# Interface substitutions in a minibinder against a molybdopterin synthase sulfur carrier subunit

A lone tryptophan on a β-strand marks this site on the molybdopterin synthase sulfur carrier subunit from Actinomycetota. Around it lie hydrophobic and charged side chains and a glycine-rich tail. Nothing here has been measured: structures and effects on binding alike are model predictions.

Target sequence: MSEVRVRLFAAARETAGRAHDTVDPAQAATVEEACAVLRARYGPGFAAVLDASRVWVNGDEPEAGGATPLGPGDELAVLPPVSGGAGPSR

Starting binder: SPASLSEEQIEDLYKIKDDFKAGDAAAFKKRLKKNKGAYKKNLDEIKKLFPDDTEFPLYVKAQVLQ

In silico complex, binder last:
């Protein structure tokens, strides 16, 4: 209720060591700020995965990208490209 | 009613899911492309077809919206 929920898929789950997390929107008011919190939390292996990932809010691509505001009850999803093939999905 | 997926398109989705779960990114992308427009128009139906799997429908959505 007071937090932003985080879903970590595929390589993001693997590098973080968990599928679910939260960030405090008082500490991370935008998508880019939430991503900065997650990078600091999980380190450079996760950060590399995050940099190659789509980051969606409430199941959709955020309209203002990294500047998109986050608030209590929002859900952030980190979607790395599909694995087992070459290159990131575009 | 709104547009809906054909039986053949639904059958293809299950094969696409097999490719996705096997980690075959090339097959996933290629087979999904065949009916990209239909899947893009019917993302809610796809979500309902896989009620116990939030990952696959999200990746389908991400793929068809690019």
């Amino acid at each position: 209720m007071s937090e932003v929920r985080v879903r970590l898929f595929a390589a993001a789950r693997e590098t973080a060591g968990r599928a679910h997390d939260t960030v405090d929107p008082a500490q991370a008011a935008t998508v880019e700020e939430a991503c900065a919190v997650l990078r600091a939390r999980y380190g450079p292996g996760f950060a590399a995965v995050l940099d190659a990932s789509r980051v969606w809010v409430n199941g959709d691509e955020p309209e203002a990208g990294g500047a998109t505001p986050l608030g209590p009850g929002d859900e952030l999803a980190v979607l790395p490209p599909v694995s087992g093939g070459a290159g990131p999905s575009r | 009613s709104p547009a809906s997926l054909s039986e053949e398109q639904i059958e293809d989705l299950y094969k696409i899911k097999d490719d996705f779960k096997a980690g075959d990114a090339a097959a996933f992308k290629k087979r999904l492309k065949k009916n990209k427009g239909a899947y893009k128009k019917n993302l809610d139906e796809i979500k309902k077809l896989f009620p116990d799997d939030t990952e696959f429908p999200l990746y389908v959505k991400a793929q068809v919206l690019q």

The 66-residue binder meets target Phe9, Trp56 and Leu79 with helix 3, while helices 1 and 2 reach target Val82. Each variant is made from, and compared with, the running best, initially this starting design.

## 1. Ala25 to Phe and Leu58 to Tyr

Binder Ala25, in helix 2, touches target Val82 and Ser83, while Leu58, in helix 3, rests on target Phe9, Trp56 and Leu79. Replacing them with Phe and Tyr gives a better predicted binder, which becomes the running best.

Both positions keep their contacts. Phe25 adds target Pro88, and Tyr58 adds target Gly59, Ala77 and a hydrogen bond to Glu75. Elsewhere, binder Glu55 gains polar bonds to target Ala10 and Arg13, and binder Phe28 leaves Val82. Fuller packing and the new bonds probably contribute, though neither substitution is isolated here.

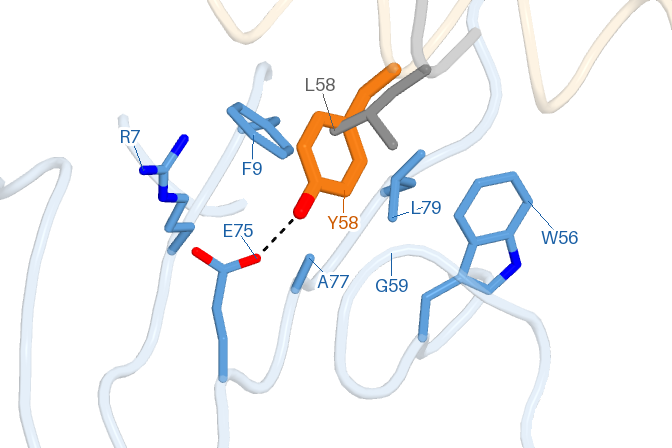
Leu58 to Tyr, with the old side chain gray, the new one orange and target residues, including Phe9, Trp56 and Glu75, blue. These views use one predicted model apiece and draw its polar contacts as dashes; a bond that most other predictions lack is treated as absent in the text.

## 2. Lys29 to Leu and Lys61 to Asn

Binder Lys29, in helix 2, hydrogen-bonds to the backbone of target Val82. Lys61, in helix 3, lies against target Trp56, bonds to the Gly59 backbone and forms a salt bridge with Asp60. Predicted binding is far weaker with both replaced. The model cannot place this variant reliably, perhaps because neither new side chain offers lysine's reach or charge.

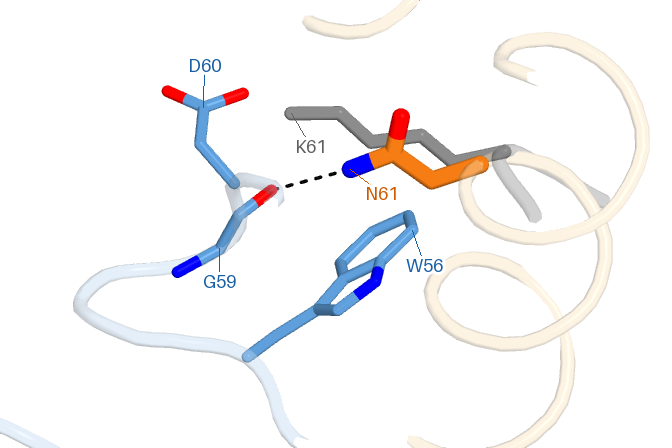
Lys61 to Asn beside target Trp56, Gly59 and Asp60.

## 3. Tyr58 to Met

Binder Tyr58 contacts target Phe9, Trp56, Gly59, Ala77 and Leu79 and hydrogen-bonds to Glu75. Methionine is expected to hurt greatly. It retains only Phe9, Trp56 and Leu79, as the original leucine did, suggesting that this pocket rewards a broad ring with a polar tip.

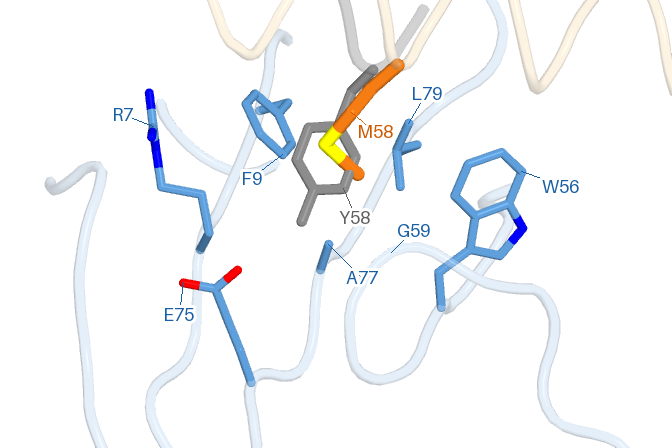
Tyr58 to Met among target Phe9, Trp56, Glu75 and Leu79.

## 4. Tyr58 to Phe and Lys61 to Arg

Both binder residues touch target Trp56, with Tyr58 also bonded to Glu75 and Lys61 to Asp60. The pair of substitutions is predicted to be strongly deleterious, and no dependable binding geometry emerges. Loss of the tyrosine hydroxyl, arginine's bulkier tip, or both could be responsible.

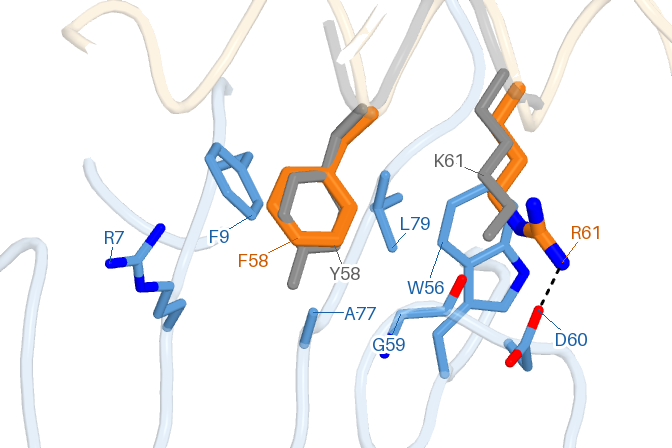
Tyr58 to Phe and Lys61 to Arg, with target Phe9, Trp56 and Asp60.

## 5. Ile46 to Leu and Tyr58 to Met

Binder Ile46, in helix 2, has no lasting target contact, whereas Tyr58 occupies the pocket beside target Trp56. This variant is a much poorer predicted binder. Leu46 stays off the interface, and Met58 again misses target Gly59, Ala77 and Glu75, which probably accounts for the result, given variant 3.

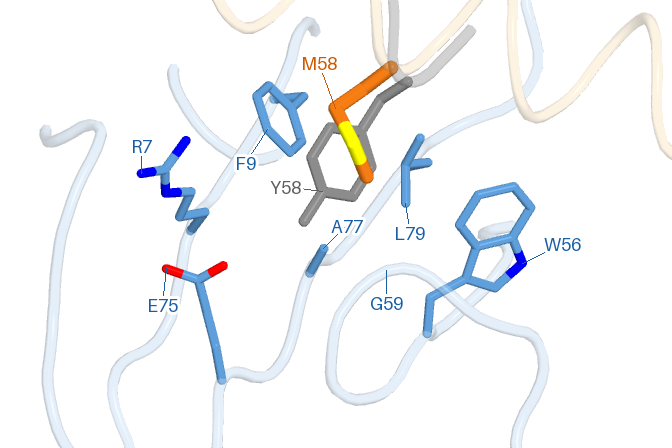
Tyr58 to Met, with target Trp56, Gly59, Glu75 and Ala77.

## 6. Glu7 to Lys

Binder Glu7 sits in helix 1 without a consistent target partner. Reversing its charge is expected to help, and Lys7 is carried forward. The lysine has no consistent partner either, and binder Lys29 loses its hydrogen bond to target Val82, so the contacts do not explain the gain.

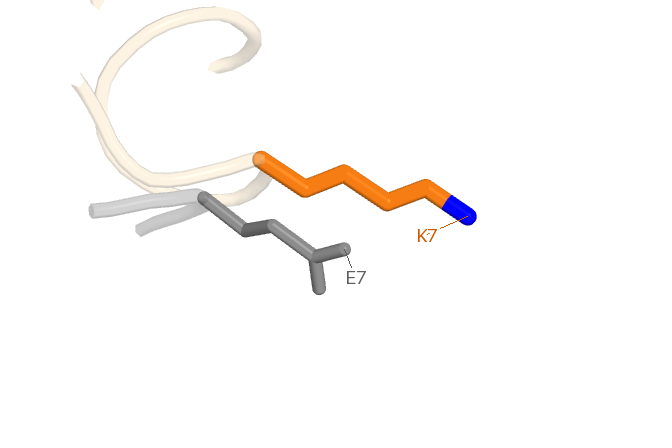
Glu7 to Lys, with no target residue near enough to be drawn.

## 7. Phe25 to Val and Ala62 to Phe

Binder Phe25 leans on target Val82. Ala62, in helix 3, fits against target Arg54 and Trp56, its backbone hydrogen-bonded to that arginine. With Val and Phe in their places, predicted binding is much weaker and the binder's placement is uncertain. A ring may crowd the space at position 62, while valine may be too short at 25.

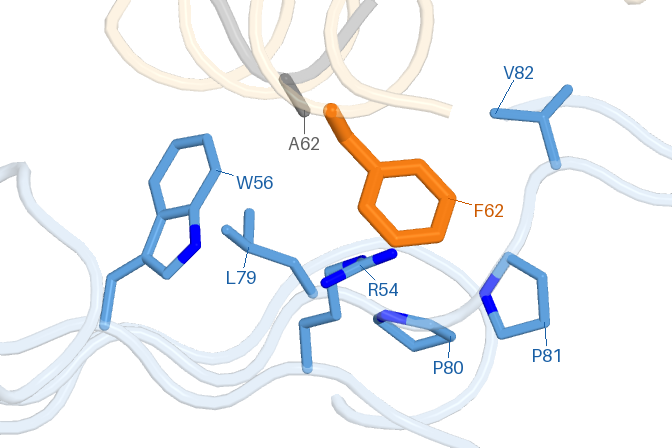
Ala62 to Phe near target Arg54, Trp56 and Leu79.

## 8. Asp24 to Leu and Glu55 to Trp

Binder Asp24 lies in a loop with no regular target contact. Glu55, in helix 3, touches target Phe9, hydrogen-bonds to the Ala10 backbone and forms a salt bridge with Arg13. Together the substitutions are expected to hurt badly. The model finds no convincing complex, plausibly because tryptophan cannot replace the carboxylate's bonds, although Leu24 may contribute.

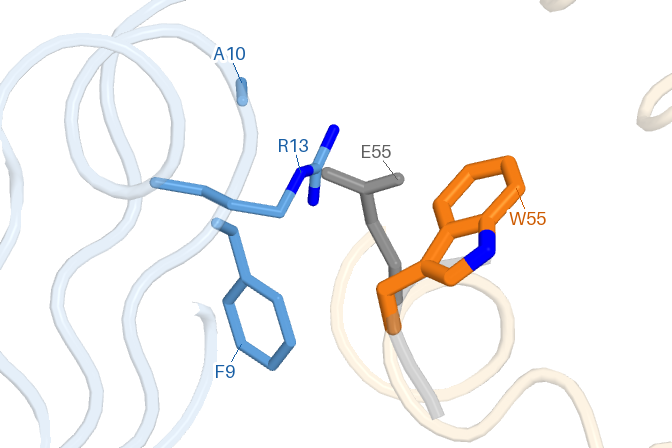
Glu55 to Trp, with the variant laid onto the earlier design's pose beside target Phe9, Ala10 and Arg13.

## 9. Glu55 to Leu

Here binder Glu55, the partner of target Phe9, Ala10 and Arg13, changes alone. Leucine makes a far poorer predicted binder, again without a reliable placement. Hydrophobic bulk near Phe9 appears to be no substitute for an acid that pairs with Arg13 and accepts a backbone hydrogen bond.

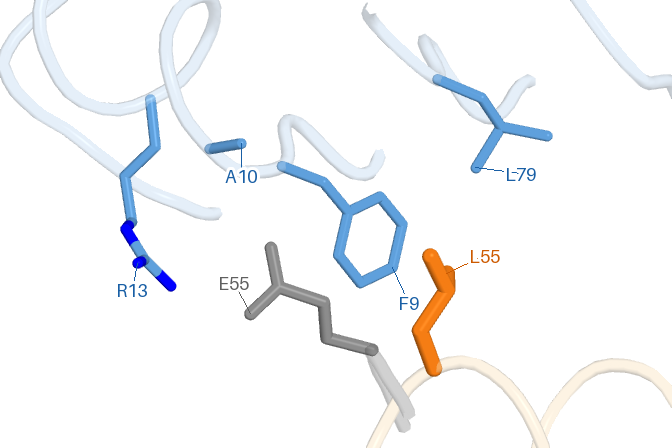
Glu55 to Leu, with target Phe9, Ala10, Arg13 and Leu79.

## 10. Lys29 to Ser

In the running best, binder Lys29 only grazes target Val82 and Ser83. Shortening it to serine is predicted to be highly deleterious. Ser29 makes no persistent contact, so reach toward the target's tail may matter, though such light contacts hardly explain so large an effect.

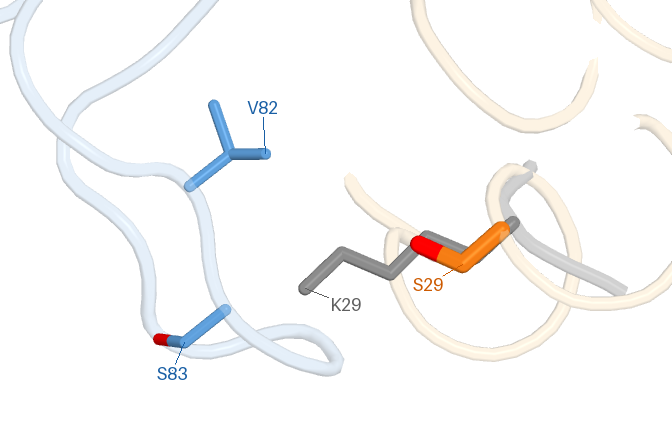
Lys29 to Ser beside target Val82 and Ser83.

## 11. Phe25 to Met

The ring of binder Phe25 rests against target Val82. Predicted binding is weaker with methionine. Met25 keeps that contact and adds target Gly84, so a rigid ring may suit this surface better than a flexible chain that touches more residues.

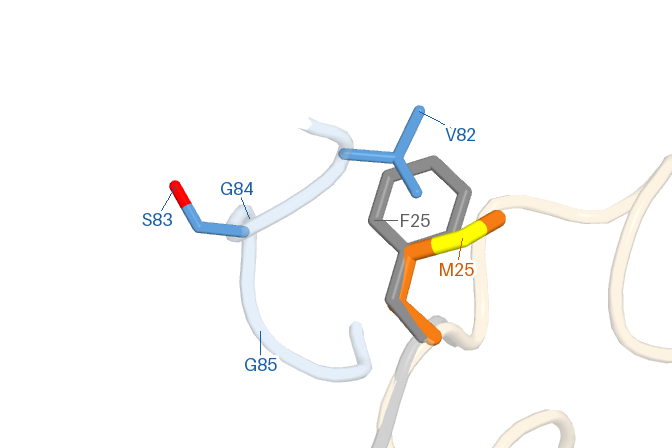
Phe25 to Met along target Val82, Ser83, Gly84 and Gly85.

## 12. Ala22 to Gly and Lys29 to Gly

Binder Ala22, in helix 1, has no stable target contact, and Lys29 brushes target Val82 and Ser83. The two glycines are expected to hurt severely.

The binder shifts, with Gly29 just reaching Val82. Its Phe25, Phe28 and Thr54 gain contacts with target Ala10, Val82 and Arg7, respectively. However, Glu55 and Tyr58 lose their hydrogen bonds to target Ala10 and Glu75, and binder Tyr59 stops packing against target Pro80. Glycine may loosen the helices that hold these groups in register.

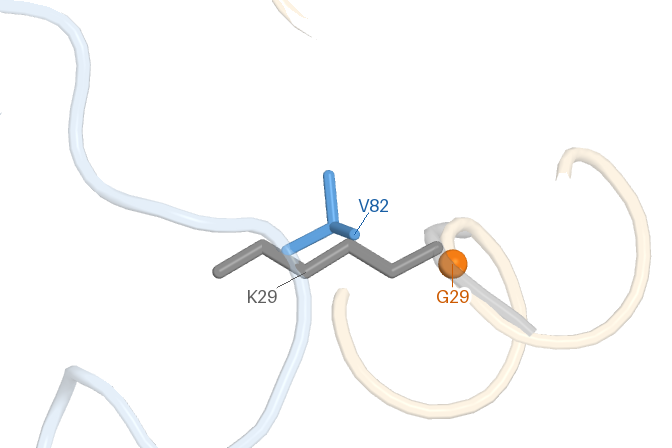
Lys29 to Gly near target Val82, with the old binder laid onto the new pose.

## 13. Tyr58 to Leu and Tyr59 to Trp

Binder Tyr58 fills the pocket by target Trp56 and Glu75. Its neighbor Tyr59 covers target Phe9, Leu79, Pro80 and Val82 and hydrogen-bonds to the Pro80 backbone. Replacing both yields a much poorer predicted binder whose docking is unresolved. Leucine cannot bond to Glu75, and tryptophan may fit badly at 59, but their effects cannot be separated.

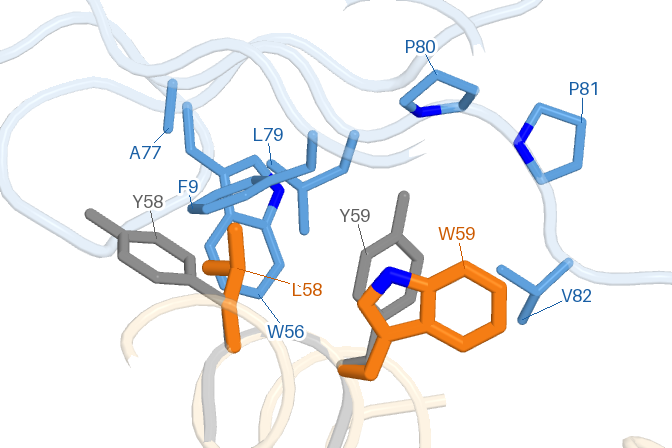
Tyr58 to Leu and Tyr59 to Trp, with the variant laid onto the earlier design's pose near target Phe9, Trp56, Leu79 and Pro80.

## 14. Lys61 to Arg

Binder Lys61 runs across target Trp56 to bond with Gly59 and Asp60. Arginine alone is predicted to be strongly deleterious. It preserves both polar interactions but loses the Trp56 packing, while binder Tyr58 loses target Gly59 and Lys29 regains its Val82 bond. Charge therefore seems insufficient, and the fit of lysine's aliphatic stem against the indole probably matters too.

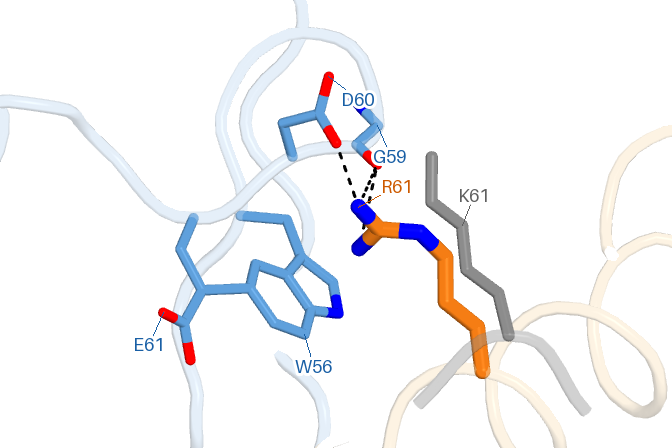
Lys61 to Arg, with target Trp56, Gly59 and Asp60.

## 15. Ala3 to Ser and Thr54 to Asp

Binder Ala3 lies in a loop off the interface, while Thr54, in helix 3, touches and hydrogen-bonds to target Arg7. The pair is predicted to be roughly neutral and is not carried forward. Asp54 forms a salt bridge with Arg7 and touches target Phe9, and binder Lys29 recovers its Val82 bond. One polar interaction may simply replace another of similar worth.

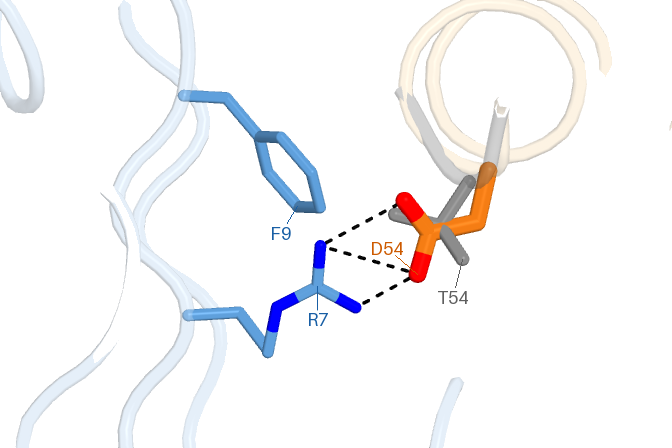
Thr54 to Asp beside target Arg7 and Phe9.

## 16. Ala26 to Glu and Pro57 to Tyr

Neither binder Ala26, in helix 2, nor Pro57, in helix 3, contacts the target consistently. Predicted binding is stronger with Glu and Tyr, and both are kept. Glu26 skims target Gly84, Gly85 and Gly87, while Tyr57 finds no steady partner. These contacts explain little. Removing proline might stabilize helix 3, but neither substitution is tested alone.

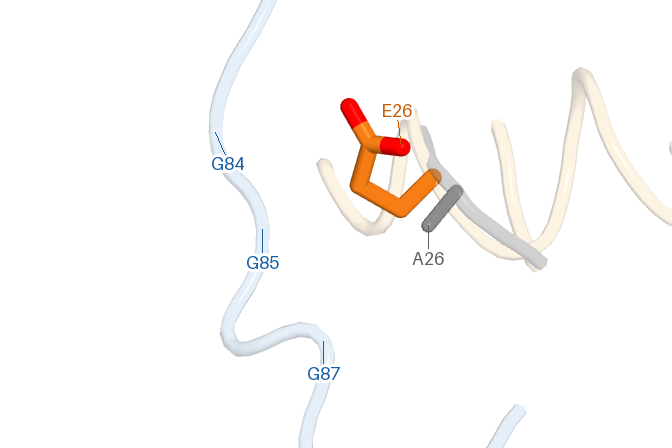
Ala26 to Glu near target Gly84, Gly85 and Gly87.

## What the predictions favor

Variant 16 is the best design overall and a far better predicted binder than the start. It carries Glu7 to Lys, Ala25 to Phe, Ala26 to Glu, Pro57 to Tyr and Leu58 to Tyr.

Final binder: SPASLSKEQIEDLYKIKDDFKAGDFEAFKKRLKKNKGAYKKNLDEIKKLFPDDTEFYYYVKAQVLQ

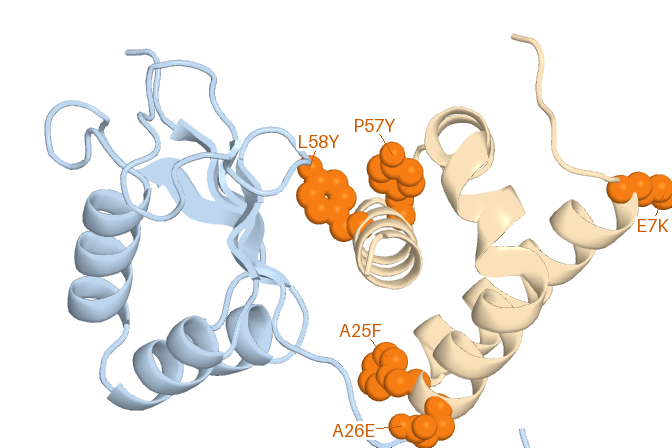
The final complex, with the target pale blue, the binder pale orange and side chains that differ from the start as orange spheres.

The predictions favor a binder whose helix 3 side chains combine packing with a polar bond. Tyr58 spans the hydrophobic patch to target Glu75, Tyr59 reaches the target's Pro80 backbone, Glu55 engages target Phe9, Ala10 and Arg13, and Lys61 crosses target Trp56 to Asp60. Binder position 54 appears to accept Thr or Asp opposite target Arg7. Along the target's tail near Val82, helix 2 does best with Phe at 25 and a long lysine at 29.

Single substitutions argue against Met at binder positions 25 or 58, Ser at 29, Leu at 55 and even the conservative Arg at 61. Paired substitutions suggest, less firmly, keeping position 62 small and avoiding Trp at 59 and helical glycines at 22 and 29.